# A nanobody interface on ribosomal protein uS19

A glutamate projected from a helix at the centre of this site, with a hydrophobic patch on one side and an aspartate on the other. The target was small ribosomal subunit protein uS19 from Latilactobacillus sakei subsp. sakei, and the binder was a nanobody (VHH). Every verdict on binding is a prediction from a scored model, with structures and outcomes computed rather than measured.

Target sequence: MSRSLKKGPFADAHLLNKIEAQADSEKKQVIKTWSRRSTIFPSFIGYTIAVYDGRKHVPVFISDDMVGHKLGEFVPTRTFHGHGNDDKKTKAR

Starting nanobody: QLQLVESGGGLVQAGGSMRLSCAASRNIIYLRMGWHRQAPGKQRELVAKIANGRINYADSVKGRFTISRDNTKNTVYLQMNSLKVEDTAVYYCAAFDYETARNYWGQGTQVTVSS

Co-folded model of the target and the binder:
Amino acid sequence: MSRSLKKGPFADAHLLNKIEAQADSEKKQVIKTWSRRSTIFPSFIGYTIAVYDGRKHVPVFISDDMVGHKLGEFVPTRTFHGHGNDDKKTKAR
Amino acid sequence: QLQLVESGGGLVQAGGSMRLSCAASRNIIYLRMGWHRQAPGKQRELVAKIANGRINYADSVKGRFTISRDNTKNTVYLQMNSLKVEDTAVYYCAAFDYETARNYWGQGTQVTVSS
Repeated sequence: MSRSLKKGPFADAHLLNKIEAQADSEKKQVIKTWSRRSTIFPSFIGYTIAVYDGRKHVPVFISDDMVGHKLGEFVPTRTFHGHGNDDKKTKAR
Repeated sequence: QLQLVESGGGLVQAGGSMRLSCAASRNIIYLRMGWHRQAPGKQRELVAKIANGRINYADSVKGRFTISRDNTKNTVYLQMNSLKVEDTAVYYCAAFDYETARNYWGQGTQVTVSS
């Protein structure tokens, strides 16, 4: 049974634990997470969260205007079309 | 809005035990909750906190106090064993809400440890 039956935003416990571990630190380190489905809470503002895209963790700095969105919205999933990434940049496909 | 209500304080003899409870007015799943205390003439200090699976204690209470929570009752507990006169203080329940980035405090409950 899903905890998200009808209410409330979701945030993974392990992500919240990592946020809490740095709450008293003046120097925030990048937090790795696989939780693309977590909602960005106001308490995440100012952290850099590296979100897994299927291949690597991509760092995302959390700003005010991102609150309420899911982390995965800012890190597109990777596909293996991507050999020679510059091909997309240099050619109008 | 979150309301926190402490209960369980009172007078106890040194060496005795006491359990404090803190009931929250809503679910506590996205809260860091904890207990602070303030003795007369001293600054408020952290006693214990619990956030998801992380628990931290002040050195002065480690091994004697145990924090726990019951998400189904929206309640956090502080079990205090082997109480000392130095543990006399007003104990405050505190919560930090990850969802809103706001802090909340209870009204405090007096714990008095007599020799």

Numbering is sequential along each chain and follows no antibody scheme. At the start, that glutamate, target Glu20, formed salt bridges with binder Arg32 and Lys49. Binder Tyr30 lay against target Phe10, Ala11, Leu16 and Phe41, while CDR3 covered target Phe41 to Ser43. Each variant was made from the baseline, the best design so far, and compared with it.

## Target Ser43 and the Glu20 helix

The combination p.Ala51Arg, p.Phe96Tyr, p.Tyr98Leu and p.Ala101Tyr ranked far lower than the start and could not be placed reliably on the target. Binder Tyr98 had linked two parts of the site by hydrogen bonding to target Glu20 and Ser43. Leucine lacks its ring and hydroxyl, although any of the four mutations could have contributed.

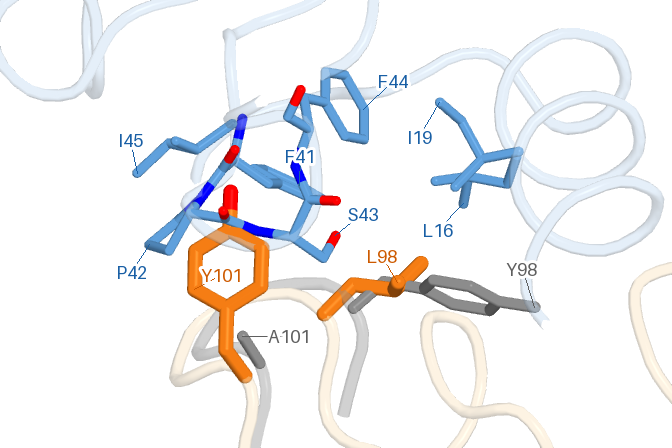
Mutations p.Tyr98Leu and p.Ala101Tyr overlaid on the baseline pose near target Leu16, Phe41 and Ser43, with old side chains gray, new ones orange and target residues blue. In every panel, a dashed line is a polar contact in that particular model; the description keeps to bonds found in a majority of the models.

In CDR2, p.Gly53Asp was predicted to boost binding and entered the baseline. Glycine and aspartate both only grazed target Asn17, so the contacts did not explain the gain.

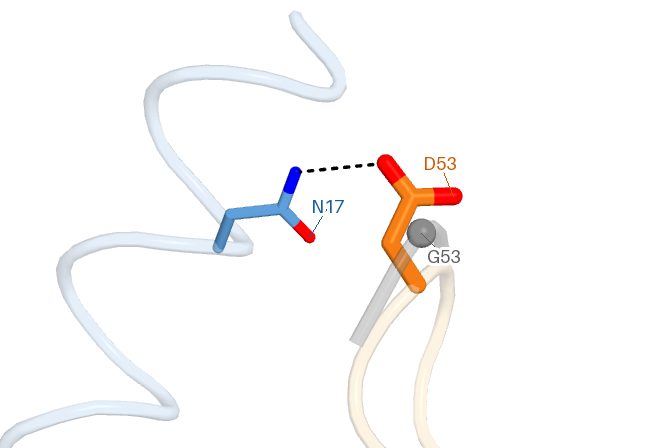
Mutation p.Gly53Asp beside target Asn17.

The CDR1 mutation p.Arg32His was far inferior by the score, and no dependable complex emerged. Arginine had supplied a salt bridge to target Glu20. Histidine is shorter and mostly uncharged at neutral pH, so it probably could not maintain that pairing.

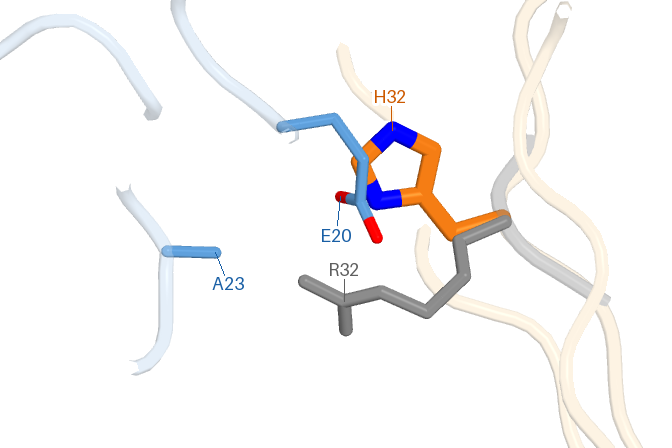
Mutation p.Arg32His overlaid on the baseline pose, with target Glu20 and Ala23.

On its own, p.Ala51Arg was predicted to diminish binding sharply, leaving the binder's placement uncertain. The small alanine had rested against target Glu20. A positive charge might seem suitable there, but binder Arg32 and Lys49 already engaged that carboxylate, and another long, charged side chain may have crowded them.

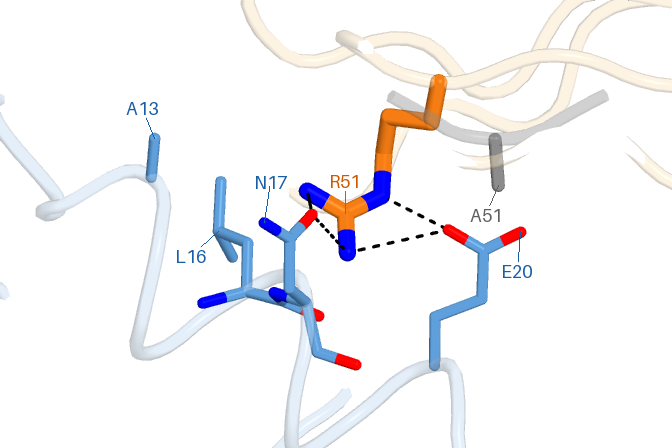
Mutation p.Ala51Arg among target Ala13, Leu16, Asn17 and Glu20.

## Target Asn17 and the hydrophobic patch

A variant carrying p.Asn52Gln, p.Asp53Tyr, p.Tyr98His and p.Thr100Tyr ranked lower. Binder Gln52 touched target Ala13 but lacked the hydrogen bonds that asparagine had made to the Ala13 backbone and Asn17. Binder Lys49 also lost its salt bridge to target Glu20. These losses may have outweighed the new packing by binder Tyr53, even though His98 still hydrogen bonded to target Glu20 and Ser43.

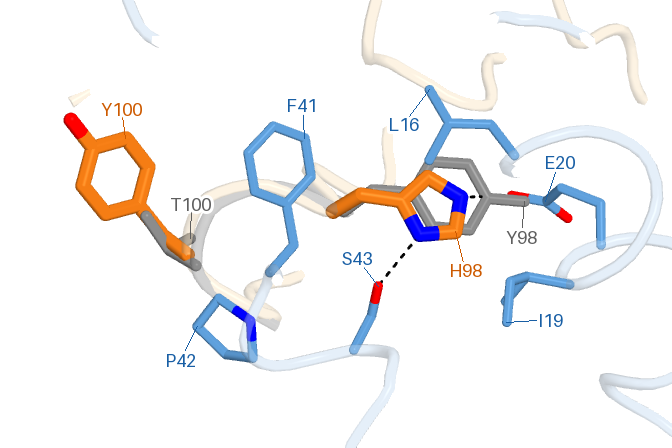
Mutations p.Tyr98His and p.Thr100Tyr with target Leu16, Glu20, Phe41, Pro42 and Ser43.

With p.Tyr30Arg, the design ranked far lower and had no trustworthy docked arrangement. The tyrosine had covered the hydrophobic patch while hydrogen bonding to the backbone of target Ala11. Arginine can donate hydrogen bonds, but its flexible, charged side chain was presumably a poor substitute for a ring against target Phe10, Leu16 and Phe41.

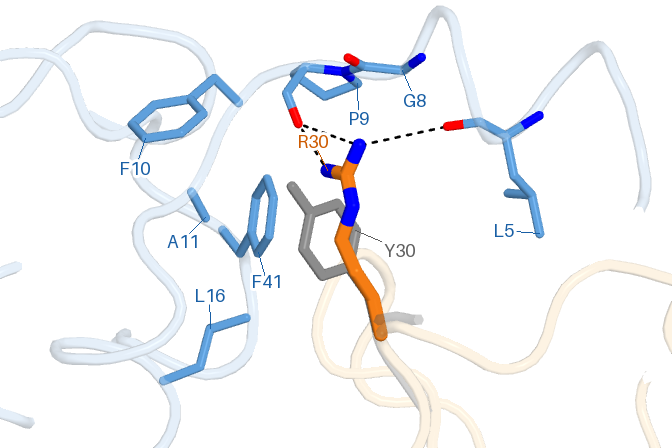
Mutation p.Tyr30Arg near target Pro9, Phe10, Ala11, Leu16 and Phe41.

Predicted binding was essentially unchanged by p.Asn52Gly, which was not retained. The asparagine's hydrogen bonds to target Ala13 and Asn17 disappeared, but the backbone of binder Asp53 gained one to Asn17. That new bond may have compensated for the missing side chain.

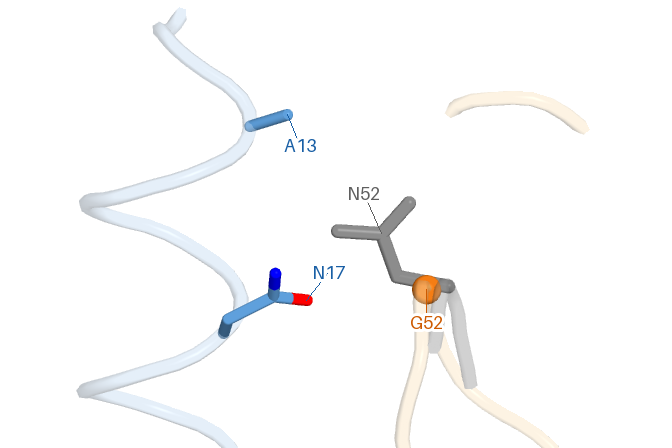
Mutation p.Asn52Gly beside target Ala13 and Asn17.

Together, p.Asn52Thr, p.Asp53Gly and p.Arg54Tyr were inferior by the score. Threonine lay against target Ala13 without the asparagine's hydrogen bonds, although the backbone of binder Gly53 bonded to target Asn17. Tyrosine covered target Glu20 and Ala21 much as arginine had, and several CDR3 contacts shifted. Undoing the favorable Asp53 may have contributed, but its share could not be separated.

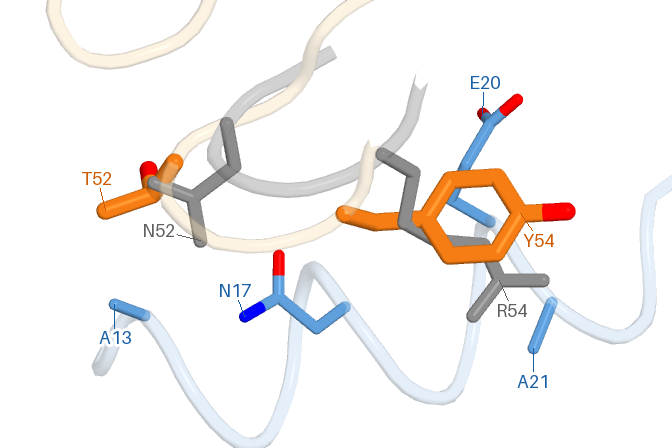
Mutations p.Arg54Tyr and p.Asn52Thr with target Ala13, Asn17, Glu20 and Ala21.

## The target helix from Leu16 to Asp24

Combining p.Arg32Ser, p.Asp53Gly, p.Tyr98Trp and p.Ala101Leu was predicted to diminish binding greatly. Without a reliable model of the complex, only the old contacts offered clues. Serine removed the charge that binder Arg32 had presented to target Glu20, a plausible cause given the histidine result. The larger side chains at binder positions 98 and 101 may also have fitted poorly around target Ser43.

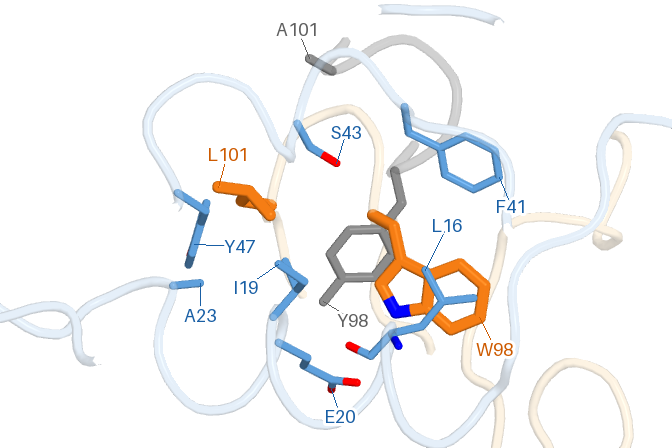
Mutations p.Tyr98Trp and p.Ala101Leu near target Leu16, Ile19, Glu20, Phe41 and Ser43.

The set p.Ala51Tyr, p.Tyr98Arg and p.Ala101Ile ranked far lower, with its position on the target unresolved. It enlarged two interface alanines and put a charge where binder Tyr98 had met target Leu16. Crowding and lost aromatic packing were both possible explanations.

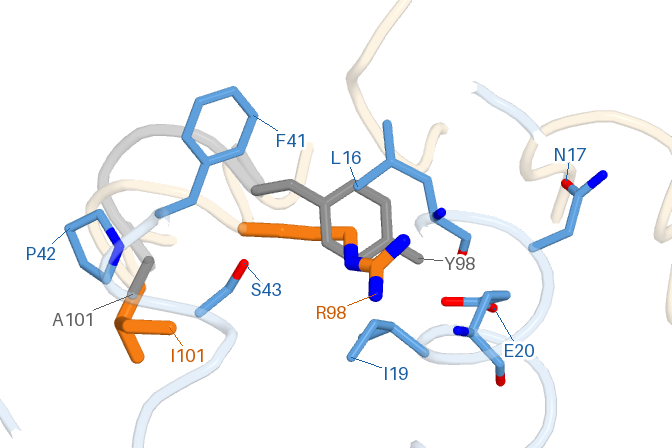
Mutations p.Tyr98Arg and p.Ala101Ile overlaid on the baseline pose, with target Leu16, Glu20, Pro42 and Ser43.

By the score, p.Arg54Trp was inferior to the baseline. Tryptophan kept the contacts with target Glu20 and Ala21 and added one with Asn17. However, packing was lost between binder Asn52 and target Asn17, binder Tyr98 and target Glu20, and binder Glu99 and target Pro9. The bulky indole may have gained its place by shifting the rest of the interface.

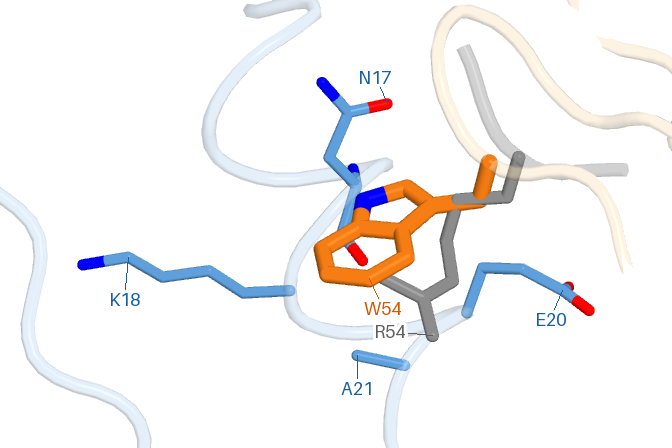
Mutation p.Arg54Trp alongside target Asn17, Lys18, Glu20 and Ala21.

The variant with p.Lys49Arg, p.Asn52Gly and p.Phe96Tyr ranked higher, and all three mutations joined Asp53 in the baseline. Binder Arg49 preserved the salt bridges to target Glu20 and Asp24, and Tyr96 sat against target Ser43 as phenylalanine had. Binder Asp53 gained packing and a backbone hydrogen bond with target Asn17 as the asparagine's bonds were lost. Since p.Asn52Gly alone had been neutral, the benefit probably involved one or both of its companions.

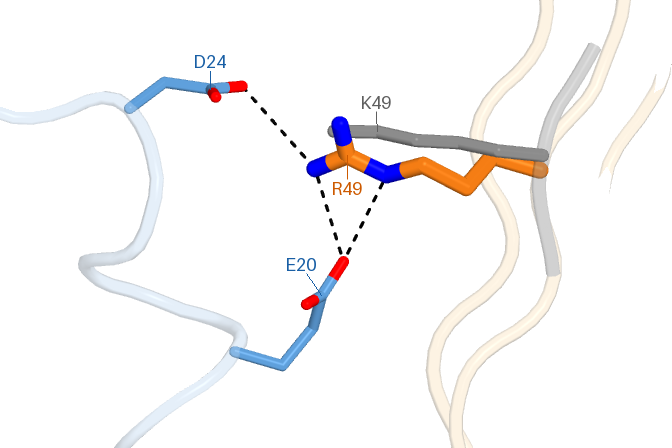
Mutation p.Lys49Arg with target Glu20 and Asp24.

Introducing p.Arg49Lys, p.Ala51Ile, p.Gly52Asn and p.Arg54Tyr was predicted to boost binding greatly, and this variant became the baseline. The restored Lys49 held both salt bridges, and the restored Asn52 again bonded to target Ala13 and Asn17, while binder Asp53 gave up its Asn17 contacts. Binder Ile51 reached target Leu16 as well as Glu20, and binder Tyr54 lay along the helix and hydrogen bonded to target Asp24. Binder Tyr98 also gained contact with target Ile19 and a bond to the Glu20 backbone.

A branched, nonpolar side chain at position 51 plausibly filled space that alanine had left open and arginine had not suited. Tyr54 had appeared in a lower-ranked variant without the Asp24 bond, so its value may have depended on its neighbors. No single mutation could be credited.

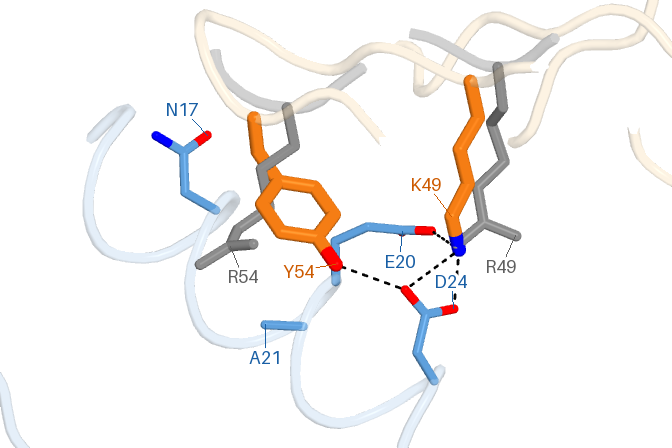
Mutations p.Arg54Tyr and p.Arg49Lys with target Asn17, Glu20, Ala21 and Asp24.

## The edges at target Ala13 and Pro42

A variant bearing p.Asn27Thr, p.Asn52Tyr and p.Tyr96Gln was far inferior by the score and yielded no convincing bound structure. Binder Asn27 had made no consistent contact, which made the other two mutations likelier causes. Tyrosine may have been too large for the asparagine's place by target Ala13 and Asn17, and glutamine removed the ring that had rested on target Ser43.

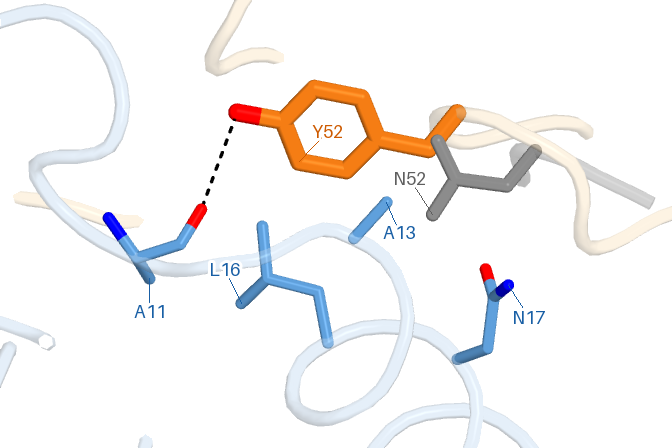
Mutation p.Asn52Tyr near target Ala11, Ala13, Leu16 and Asn17.

The CDR3 mutation p.Glu99Ser ranked about level with the baseline, which stayed in place. Serine kept the contact with target Phe41 and lost that with Pro9. The glutamate had formed no salt bridge, so its charge and length apparently mattered little.

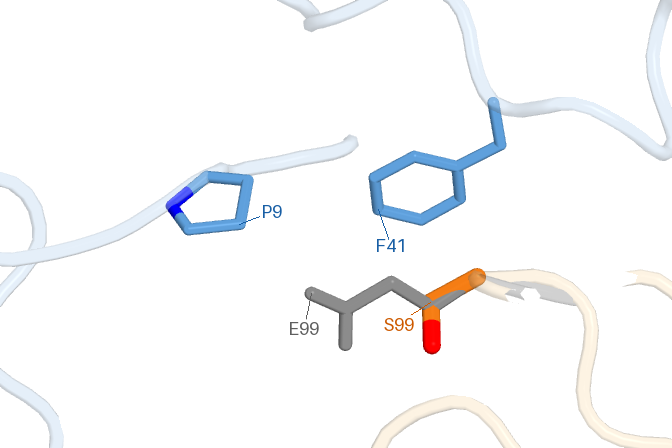
Mutation p.Glu99Ser beside target Pro9 and Phe41.

Applying p.Tyr96Phe, p.Thr100Ser, p.Arg102Glu and p.Asn103Asp left predicted binding about the same, and none was carried forward. Either ring at binder position 96 lay against target Ser43, suggesting that the hydroxyl was dispensable. Binder position 100 only skimmed target Pro42, while 102 and 103 made no lasting contact, which probably explained why even a charge reversal was tolerated.

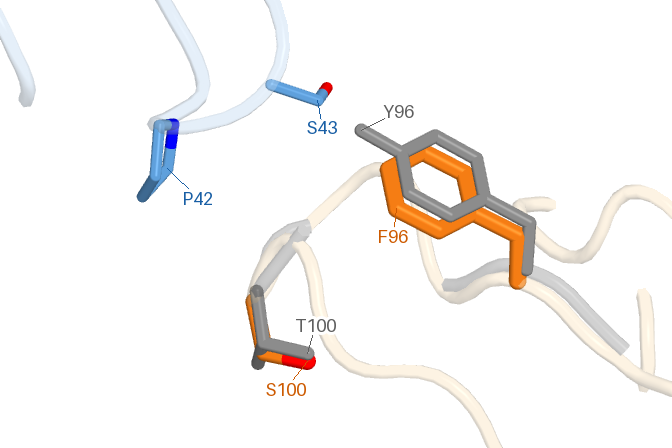
Mutations p.Tyr96Phe and p.Thr100Ser with target Pro42 and Ser43.

## The whole interface

The best design overall was the baseline that introduced Ile51 with Tyr54. It differed from the start by p.Ala51Ile, p.Gly53Asp, p.Arg54Tyr and p.Phe96Tyr, ranked far higher, and had a confidently modelled interface.

Final nanobody: QLQLVESGGGLVQAGGSMRLSCAASRNIIYLRMGWHRQAPGKQRELVAKIINDYINYADSVKGRFTISRDNTKNTVYLQMNSLKVEDTAVYYCAAYDYETARNYWGQGTQVTVSS

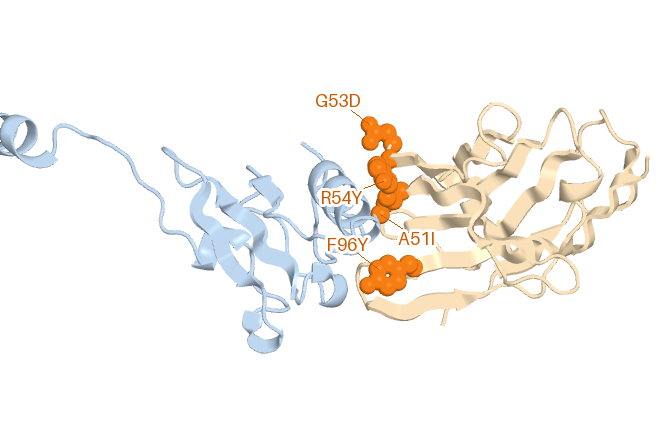
The final complex, with the target pale blue, the binder pale orange and side chains that differ from the start as orange spheres.

The predictions favored a binder that met target Glu20 and Asp24 with positive charge, from Arg32 and either lysine or arginine at 49. They favored Tyr30 on the hydrophobic patch and Tyr98 between the helix and target Ser43, although Tyr98 was only ever replaced alongside other mutations. In CDR2, the preferred combination was nonpolar Ile51, hydrogen-bonding Asn52 and Tyr54, and Asp53. Binder position 96 accepted phenylalanine or tyrosine, and 99, 100, 102 and 103 tolerated the substitutions in the neutral variants.

The predictions argued against arginine at binder position 30 or 51, histidine at 32 and tryptophan at 54. With less certainty, because the evidence came from combined mutations, they also disfavored larger side chains at 52 and 101 and loss of the aromatic ring at 96.